# Mutations in a nanobody designed against a Cohnella anti-anti-sigma factor

The target was an anti-anti-sigma factor from Cohnella.

Target sequence: MKCDIRREDGTVTVVLSGRIGVAEAVELRHRLFPELTAGILGVLLRMDEVADLDSSGLGLLLALRNLSADIGATFEIKNAGAWLGPKLGAVGLASR

Starting nanobody, numbered sequentially along the chain: QVQLVESGGALVQPGGSLRLSCAASGFTVRNYVMRWYRQAPGKEREWVATILPRTGDPAYEDSVKGRFTISRDDARNTVYLQMNSLKPEDTAVYYCAKPTLNYGRSTPEYSWGQGTQVTVSS

Co-folded model of the target and the binder:
Amino acid sequence: MKCDIRREDGTVTVVLSGRIGVAEAVELRHRLFPELTAGILGVLLRMDEVADLDSSGLGLLLALRNLSADIGATFEIKNAGAWLGPKLGAVGLASR
Amino acid sequence: QVQLVESGGALVQPGGSLRLSCAASGFTVRNYVMRWYRQAPGKEREWVATILPRTGDPAYEDSVKGRFTISRDDARNTVYLQMNSLKPEDTAVYYCAKPTLNYGRSTPEYSWGQGTQVTVSS
């Protein structure tokens, strides 16, 4: 798994690649949650390079959406592939 | 019904101070993210400050840090913006905003007040 985190103009952009399972979800939680503070207006996940995502990875995405809601930030997932879009829809996550 | 009513906008000289108020009804401000935005003529609304629910943790846009302070009075259900060391570039209509993000949605729904005009001019 690779994770690139950028902050620009109040948006936290996260670029994820590879497989996201249990160990990766734990690592991502530790790296991402401290970035979501009062000054953040939006969270954007780019997932076009994600090759695999299990229930632990979906749980992390839901936790990120919920934390974004708690701070009033937008939460968007972009570039989910054809295999990922249905998984996201099944748990109520929108993707473009 | 959510209502936000801003007040306190005025004409002031550079270096002056103002306190804006946002009286809220239809919800308890302590339980929600509250923000100030501003809009200068011909520009889009820009974020100025945020106060988080319960903790009251604040955040500010870089150009106002150290000069502006967001706060709230839970007993009066009111959010404030204390503006010090005002500059001509602070001239704008200031809006109080309540972003509400319902779980299952990715974009918050904003409730806005009518705005209050702040003009900084010599």

All structures and effects were computed by a prediction model, and none was measured in the laboratory.

## Round 1

The starting nanobody served as the template for Ala59→Val/Arg105→Trp. Ala59, in CDR2, rested against target Ala38, while Arg105, in CDR3, grazed target Arg65. Versus the template, predicted binding was much weaker.

The variant could not be placed reliably on the target. Either bulky hydrophobic side chain may have fitted poorly, but their effects could not be separated.

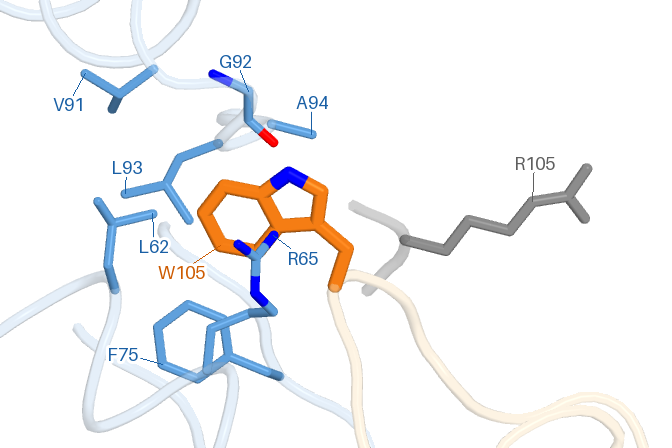
Arg105→Trp laid onto the template's pose near target Leu62, Arg65 and Phe75, with the old side chain gray, the new one orange and target residues blue. Here and below, any dashes link polar atoms that lie close in one sampled model; the discussion ignores those that don't recur across predictions.

## Round 2

Leu52→Tyr/Leu101→Val altered two nonpolar contacts. Leu52 of CDR2 lay against target Ala38 and Ile71, and Leu101 of CDR3 against Ala69 in a target helix. The computed call was far worse.

No dependable binding mode emerged. A large aromatic ring may have suited the aliphatic patch poorly, or the shorter valine may have fallen short of the helix.

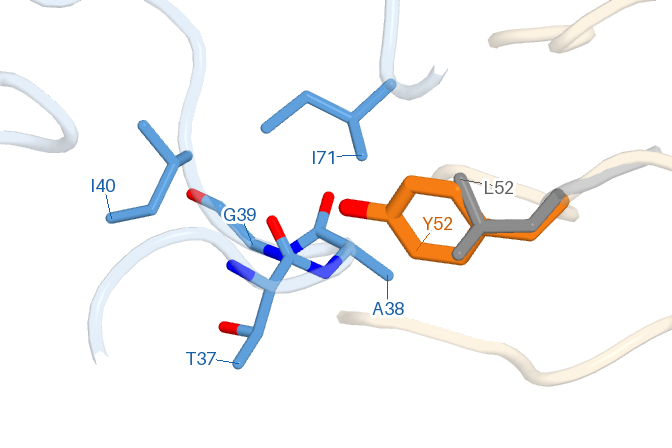
Leu52→Tyr laid onto the template's pose beside target Ala38, Gly39 and Ile71.

## Round 3

Asp57→Ser/Pro108→Tyr changed a CDR2 aspartate that brushed target Ala38 and a CDR3 proline seated on Thr74 in a target strand. Given these mutations, the variant was expected to fall short of the template in binding.

Its position on the target was uncertain. Losing proline's backbone restraint could have loosened CDR3, although the serine may also have contributed.

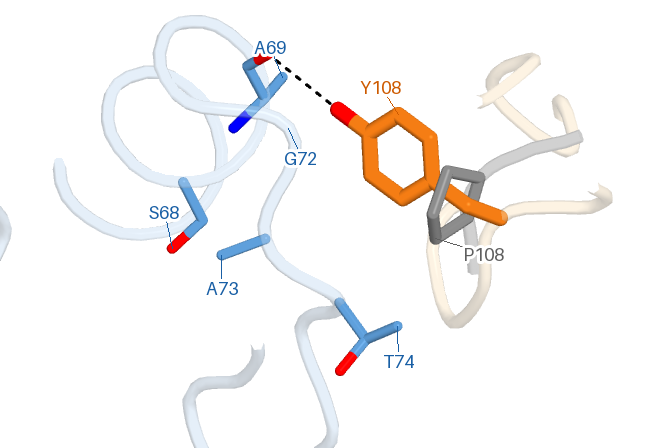
Pro108→Tyr with target Gly72, Ala73 and Thr74.

## Round 4

Ser106→Asp/Pro108→Gln fell entirely within CDR3. The backbone of Ser106 was hydrogen-bonded to that of target Phe75, and Pro108 sat on target Thr74. Essentially no effect on affinity was expected, and the template was retained.

Asp106 formed a salt bridge with target Arg96 in place of the backbone bond. Gln108 stayed against target Thr74 and added a hydrogen bond to the backbone of target Gly72. The new polar interactions may have roughly offset what was lost.

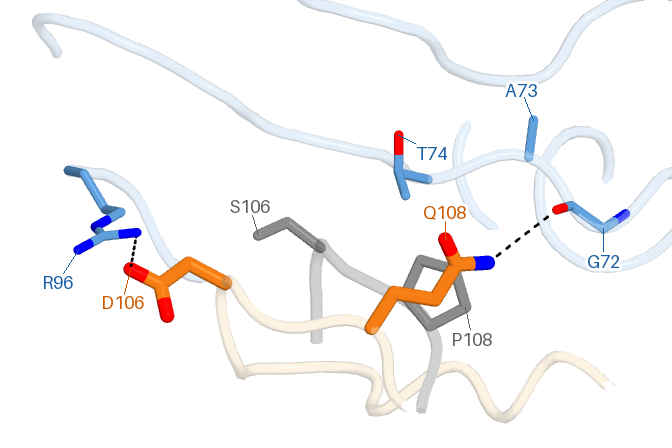
Ser106→Asp/Pro108→Gln near target Gly72, Thr74 and Arg96, with the template laid onto the variant's pose.

## Round 5

Arg35→Leu replaced a CDR1 residue that lay against target Leu41 and Gly72 and hydrogen-bonded to the backbone of target Ile71 and Gly72. Compared with the template, modelled binding was far weaker.

The prediction did not settle on a reliable complex. Arginine can donate hydrogen bonds to the carbonyls left exposed where a helix ends. The leucine side chain cannot, so the mutation probably removed an anchor.

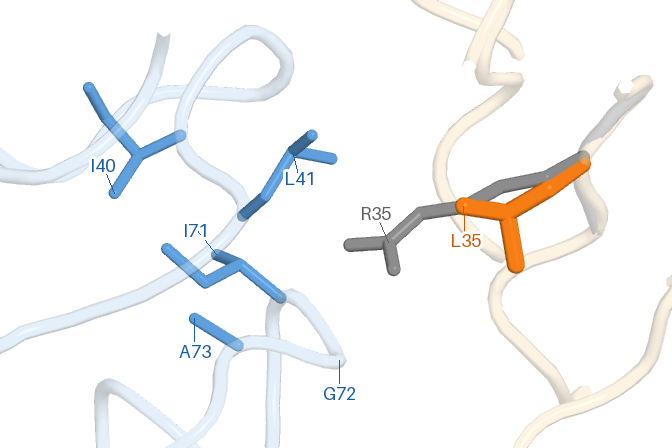
Arg35→Leu laid onto the template's pose by target Leu41, Ile71 and Gly72.

## Round 6

Pro99→Val changed a residue near the start of CDR3 that made only glancing contact with target Gly72. The predicted call was better, and the variant became the template.

Val99 was similarly peripheral to target Gly72, but nanobody Thr107 now rested on target Thr74. The benefit may therefore have been indirect, with removal of the proline letting the loop settle along the target strand.

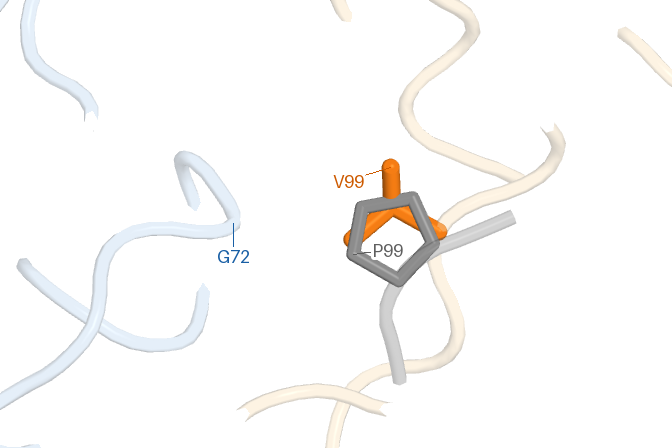
Pro99→Val beside target Gly72.

## Round 7

Tyr103→Val/Ser106→Asp was made in CDR3 of the Val99 template. Tyr103 lay across Asn66 and Ala69 of the target helix and hydrogen-bonded to its Asp70, while Ser106 paired with the backbone of target Phe75. With these mutations, the variant was expected to bind far less well than the template.

Val103 had no persistent contact with the target, whereas Asp106 kept the backbone bond and also leaned on target Phe75. Loss of the tyrosine was the likelier cause, since valine has neither its reach nor its hydroxyl, but that mutation was not tested alone.

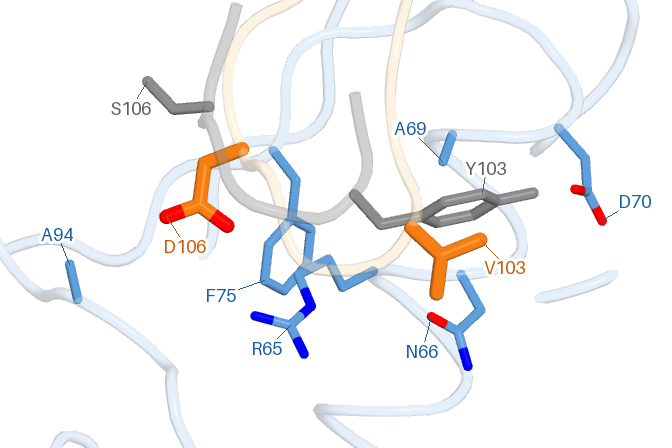
Tyr103→Val/Ser106→Asp with target Asn66, Ala69, Asp70 and Phe75.

## Round 8

Leu52→Val/Asp57→Met altered CDR2, where Leu52 spanned target Ala38 and Ile71 and Asp57 just reached the same alanine. The predicted effect on affinity was strongly detrimental.

No trustworthy contacts could be assigned. Valine may have been too short to span the patch, and exchanging a charged residue for methionine may have carried its own cost.

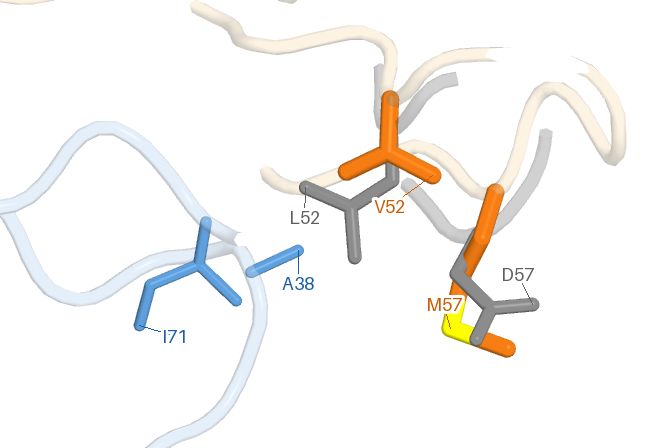
Leu52→Val/Asp57→Met with target Ala38 and Ile71.

## Round 9

Pro108→Phe replaced the CDR3 proline, which in this template nestled against target Gly72, Ala73 and Thr74. Relative to the template, predicted binding was much weaker.

The variant had no well-defined placement. Proline's compact ring probably fitted close to the target backbone at these small residues, where a phenyl group would be hard to accommodate and would not restrain the loop.

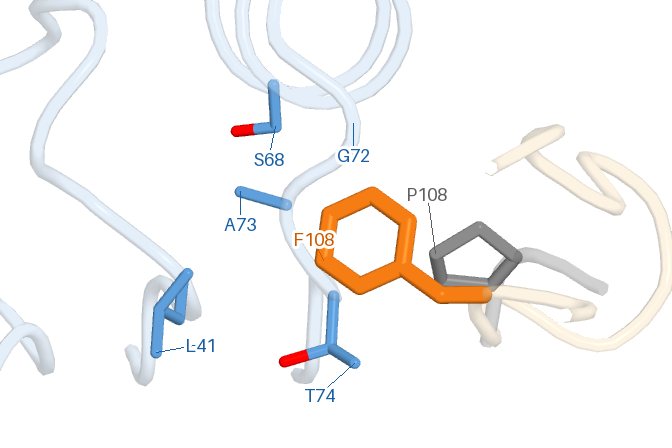
Pro108→Phe laid onto the template's pose by target Gly72, Ala73 and Thr74.

## Round 10

Leu52→Tyr/Asp57→Ser changed the CDR2 leucine lying on target Ala38 and Ile71, together with the aspartate at the edge of that patch. The modelled call was far worse.

The complex was too uncertain to interpret. Both mutations had appeared in unfavorable pairs before, so neither was isolated, though the closer contacts of Leu52 made its replacement the stronger suspect.

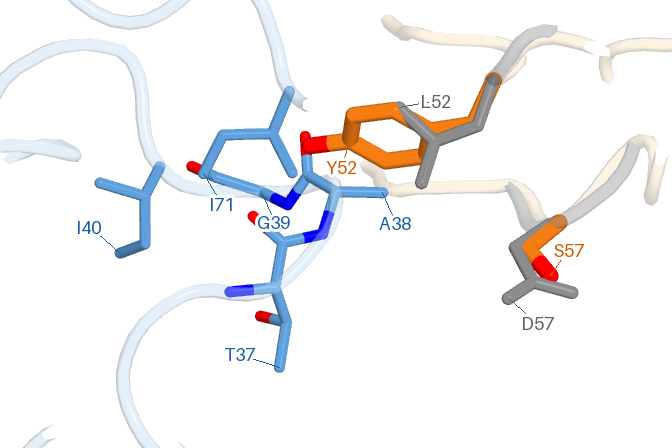
Leu52→Tyr/Asp57→Ser laid onto the template's pose near target Ala38, Gly39 and Ile71.

## Round 11

Thr50→Phe/Pro108→Gln replaced a CDR2 threonine touching target Ala38 and the CDR3 proline on target Gly72, Ala73 and Thr74. Given this pair, the variant was expected to fall far short of the template in binding.

No convincing arrangement was found. Gln108 had been tolerated in round 4, which suggested crowding by Phe50, but both the template and the accompanying mutation had differed then.

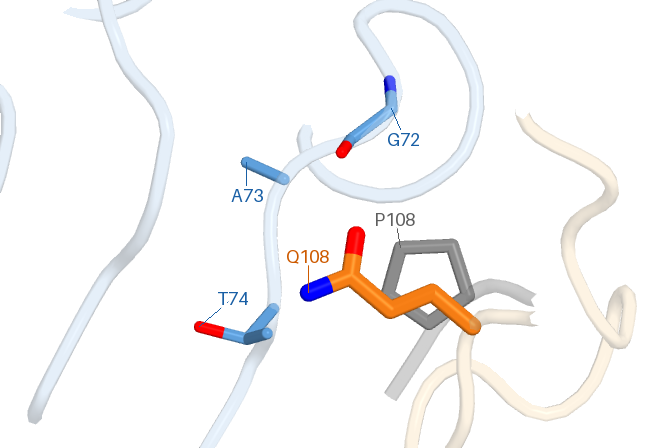
Pro108→Gln laid onto the template's pose beside target Gly72, Ala73 and Thr74.

## Round 12

Pro58→Thr/Leu101→Ile changed a CDR2 proline that skimmed target Ala38 and a CDR3 leucine resting on target Ala69 and Asp70. The predicted effect on affinity was beneficial, and both mutations joined Val99 in the template.

Thr58 remained marginal to target Ala38, and Ile101 kept only the contact with target Ala69. These contacts did not explain the gain, which could have come from either mutation.

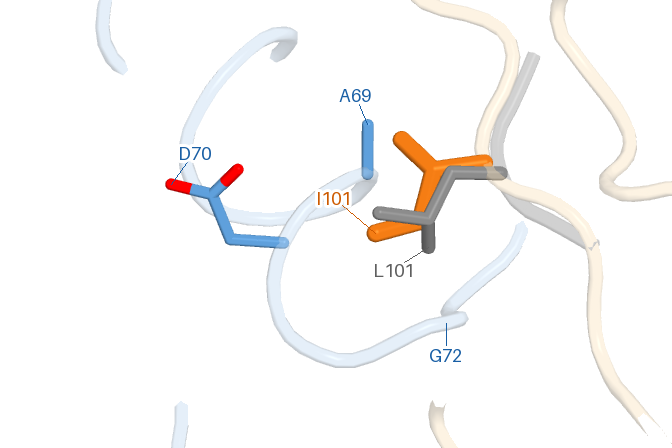
Leu101→Ile with target Ala69, Asp70 and Gly72.

## Round 13

Arg35→Leu was applied to the updated template, in which the CDR1 arginine still hydrogen-bonded to the backbone of target Ile71 and Gly72. Against this template, computed binding was far weaker.

The nanobody adopted a different pose, with Leu35 only grazing target Ala90. Together with round 5, this suggested that the arginine's hydrogen bonds helped to hold the nanobody at its site.

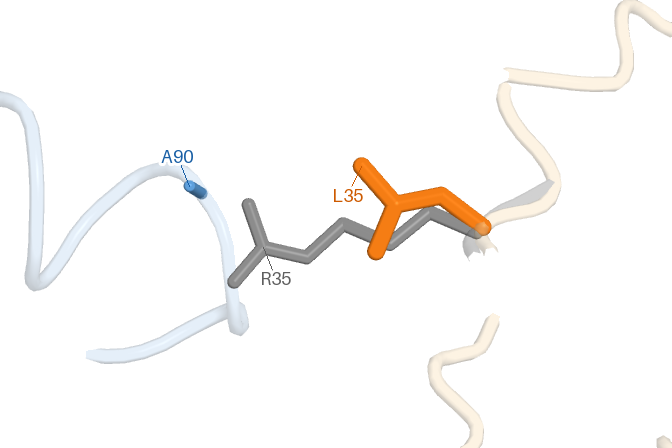
Arg35→Leu near target Ala90, with the template laid onto the variant's pose.

## Round 14

Ile101→Pro/Ser106→Asn altered CDR3, where Ile101 touched target Ala69 and Ser106 shared a backbone hydrogen bond with target Phe75. The computed call was better, and both mutations were carried forward.

Pro101 stayed on target Ala69, while Asn106 preserved the backbone bond and also pressed against target Phe75. Nanobody Val99 now sat firmly against target Gly72. Proline may have stiffened the loop in a suitable shape and asparagine may have improved its fit, but their shares were unresolved.

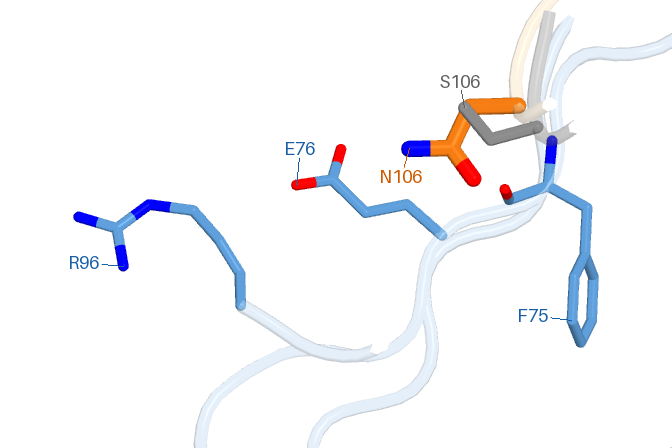
Ser106→Asn with target Phe75, Glu76 and Arg96.

## Round 15

Ala59→Gln/Pro108→His replaced the CDR2 alanine on target Ala38 and the CDR3 proline on target Gly72, Ala73 and Thr74. With both mutations, the variant was expected to bind much less well than the template.

Gln59 reached target Ala38 and Gly39. His108 lay against target Ala69, Gly72 and Ala73 and hydrogen-bonded to the backbone of the last. However, it no longer met target Thr74, and nanobody Val99 lost its close contact with target Gly72. The larger polar side chains may have made their contacts at the expense of the overall fit.

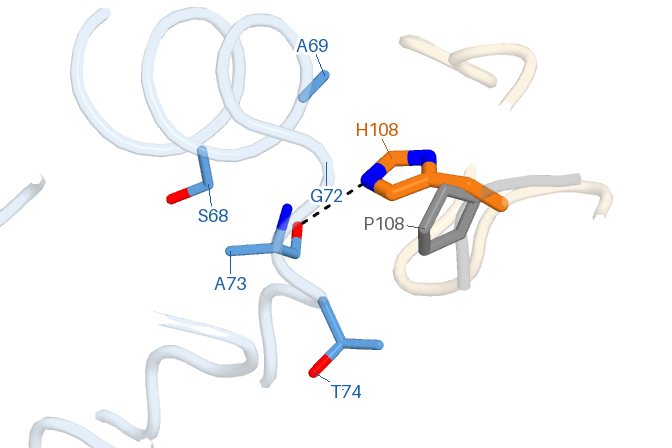
Pro108→His with target Ala69, Gly72, Ala73 and Thr74.

## Round 16

Leu52→Tyr was made alone, at the CDR2 contact with target Ala38 and Ile71. The modelled effect on affinity was strongly detrimental.

Tyr52 kept both contacts and hydrogen-bonded to the backbone of target Gly39, while nanobody Tyr103 gained packing against target Asp70. The contacts thus did not account for the loss. One possibility was that the rigid, polar-tipped ring matched this small aliphatic patch less well than leucine did.

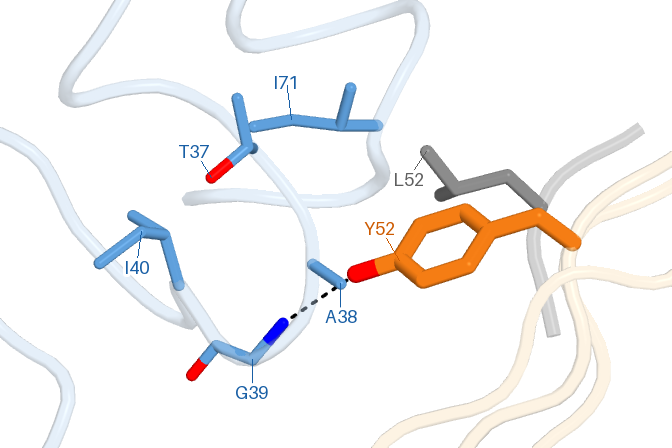
Leu52→Tyr with target Ala38, Gly39 and Ile71.

## Round 17

Val99→Gln replaced the CDR3 valine lying against target Gly72. Versus the template, predicted binding was much weaker.

Gln99 retained that contact and added a hydrogen bond to the glycine's backbone, so the contacts offered no clear cause. A compact, branched side chain may have supported the loop better than either flexible, polar glutamine or the original proline.

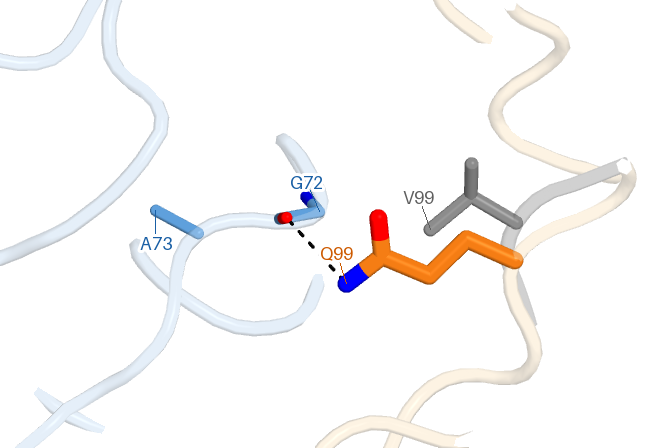
Val99→Gln with target Gly72 and Ala73.

## Final design and target preferences

The highest-ranked design was the round 14 variant, carrying Pro58→Thr/Pro99→Val/Leu101→Pro/Ser106→Asn relative to the start. It was predicted to bind far better than the starting nanobody, and its interface was modelled with confidence.

Final sequence: QVQLVESGGALVQPGGSLRLSCAASGFTVRNYVMRWYRQAPGKEREWVATILPRTGDTAYEDSVKGRFTISRDDARNTVYLQMNSLKPEDTAVYYCAKVTPNYGRNTPEYSWGQGTQVTVSS

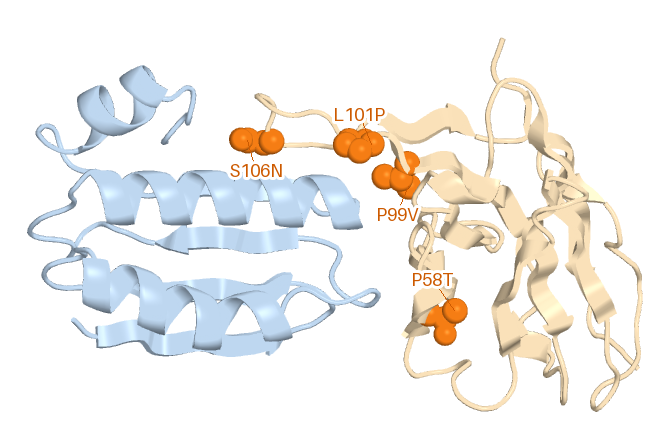
The final complex, with the target pale blue, the nanobody pale orange and side chains that differ from the start as orange spheres.

The predictions favored a nanobody anchored at the end of the target helix, with Arg35 donating hydrogen bonds to the backbone of target Ile71 and Gly72. Nonpolar side chains covered the neighboring surface: Leu52 on target Ala38 and Ile71, and the small Ala59 on the same alanine. Nanobody Val33, on target Ile71, and framework Trp47, on target Gly39 and Leu41, completed this patch but were never varied.

In CDR3, they favored compact nonpolar residues against the target's small ones: Val99 on Gly72, Pro101 on Ala69, and Pro108 along Gly72 to Thr74. Nanobody Tyr103 supplied a ring for the target helix and a hydrogen bond to its Asp70. Asn106 and Thr107 of the nanobody followed the target strand, the former pairing with the backbone of Phe75.

The clearest mutations to avoid, each predicted to be very damaging alone, were Arg35→Leu, Leu52→Tyr, Val99→Gln and Pro108→Phe. Shortening nanobody residue 52 or 103, or enlarging 50 or 59, was also disfavored, though only tested in pairs. Overall, the predictions favored a close fit around the arginine anchor over larger side chains, even when those added hydrogen bonds.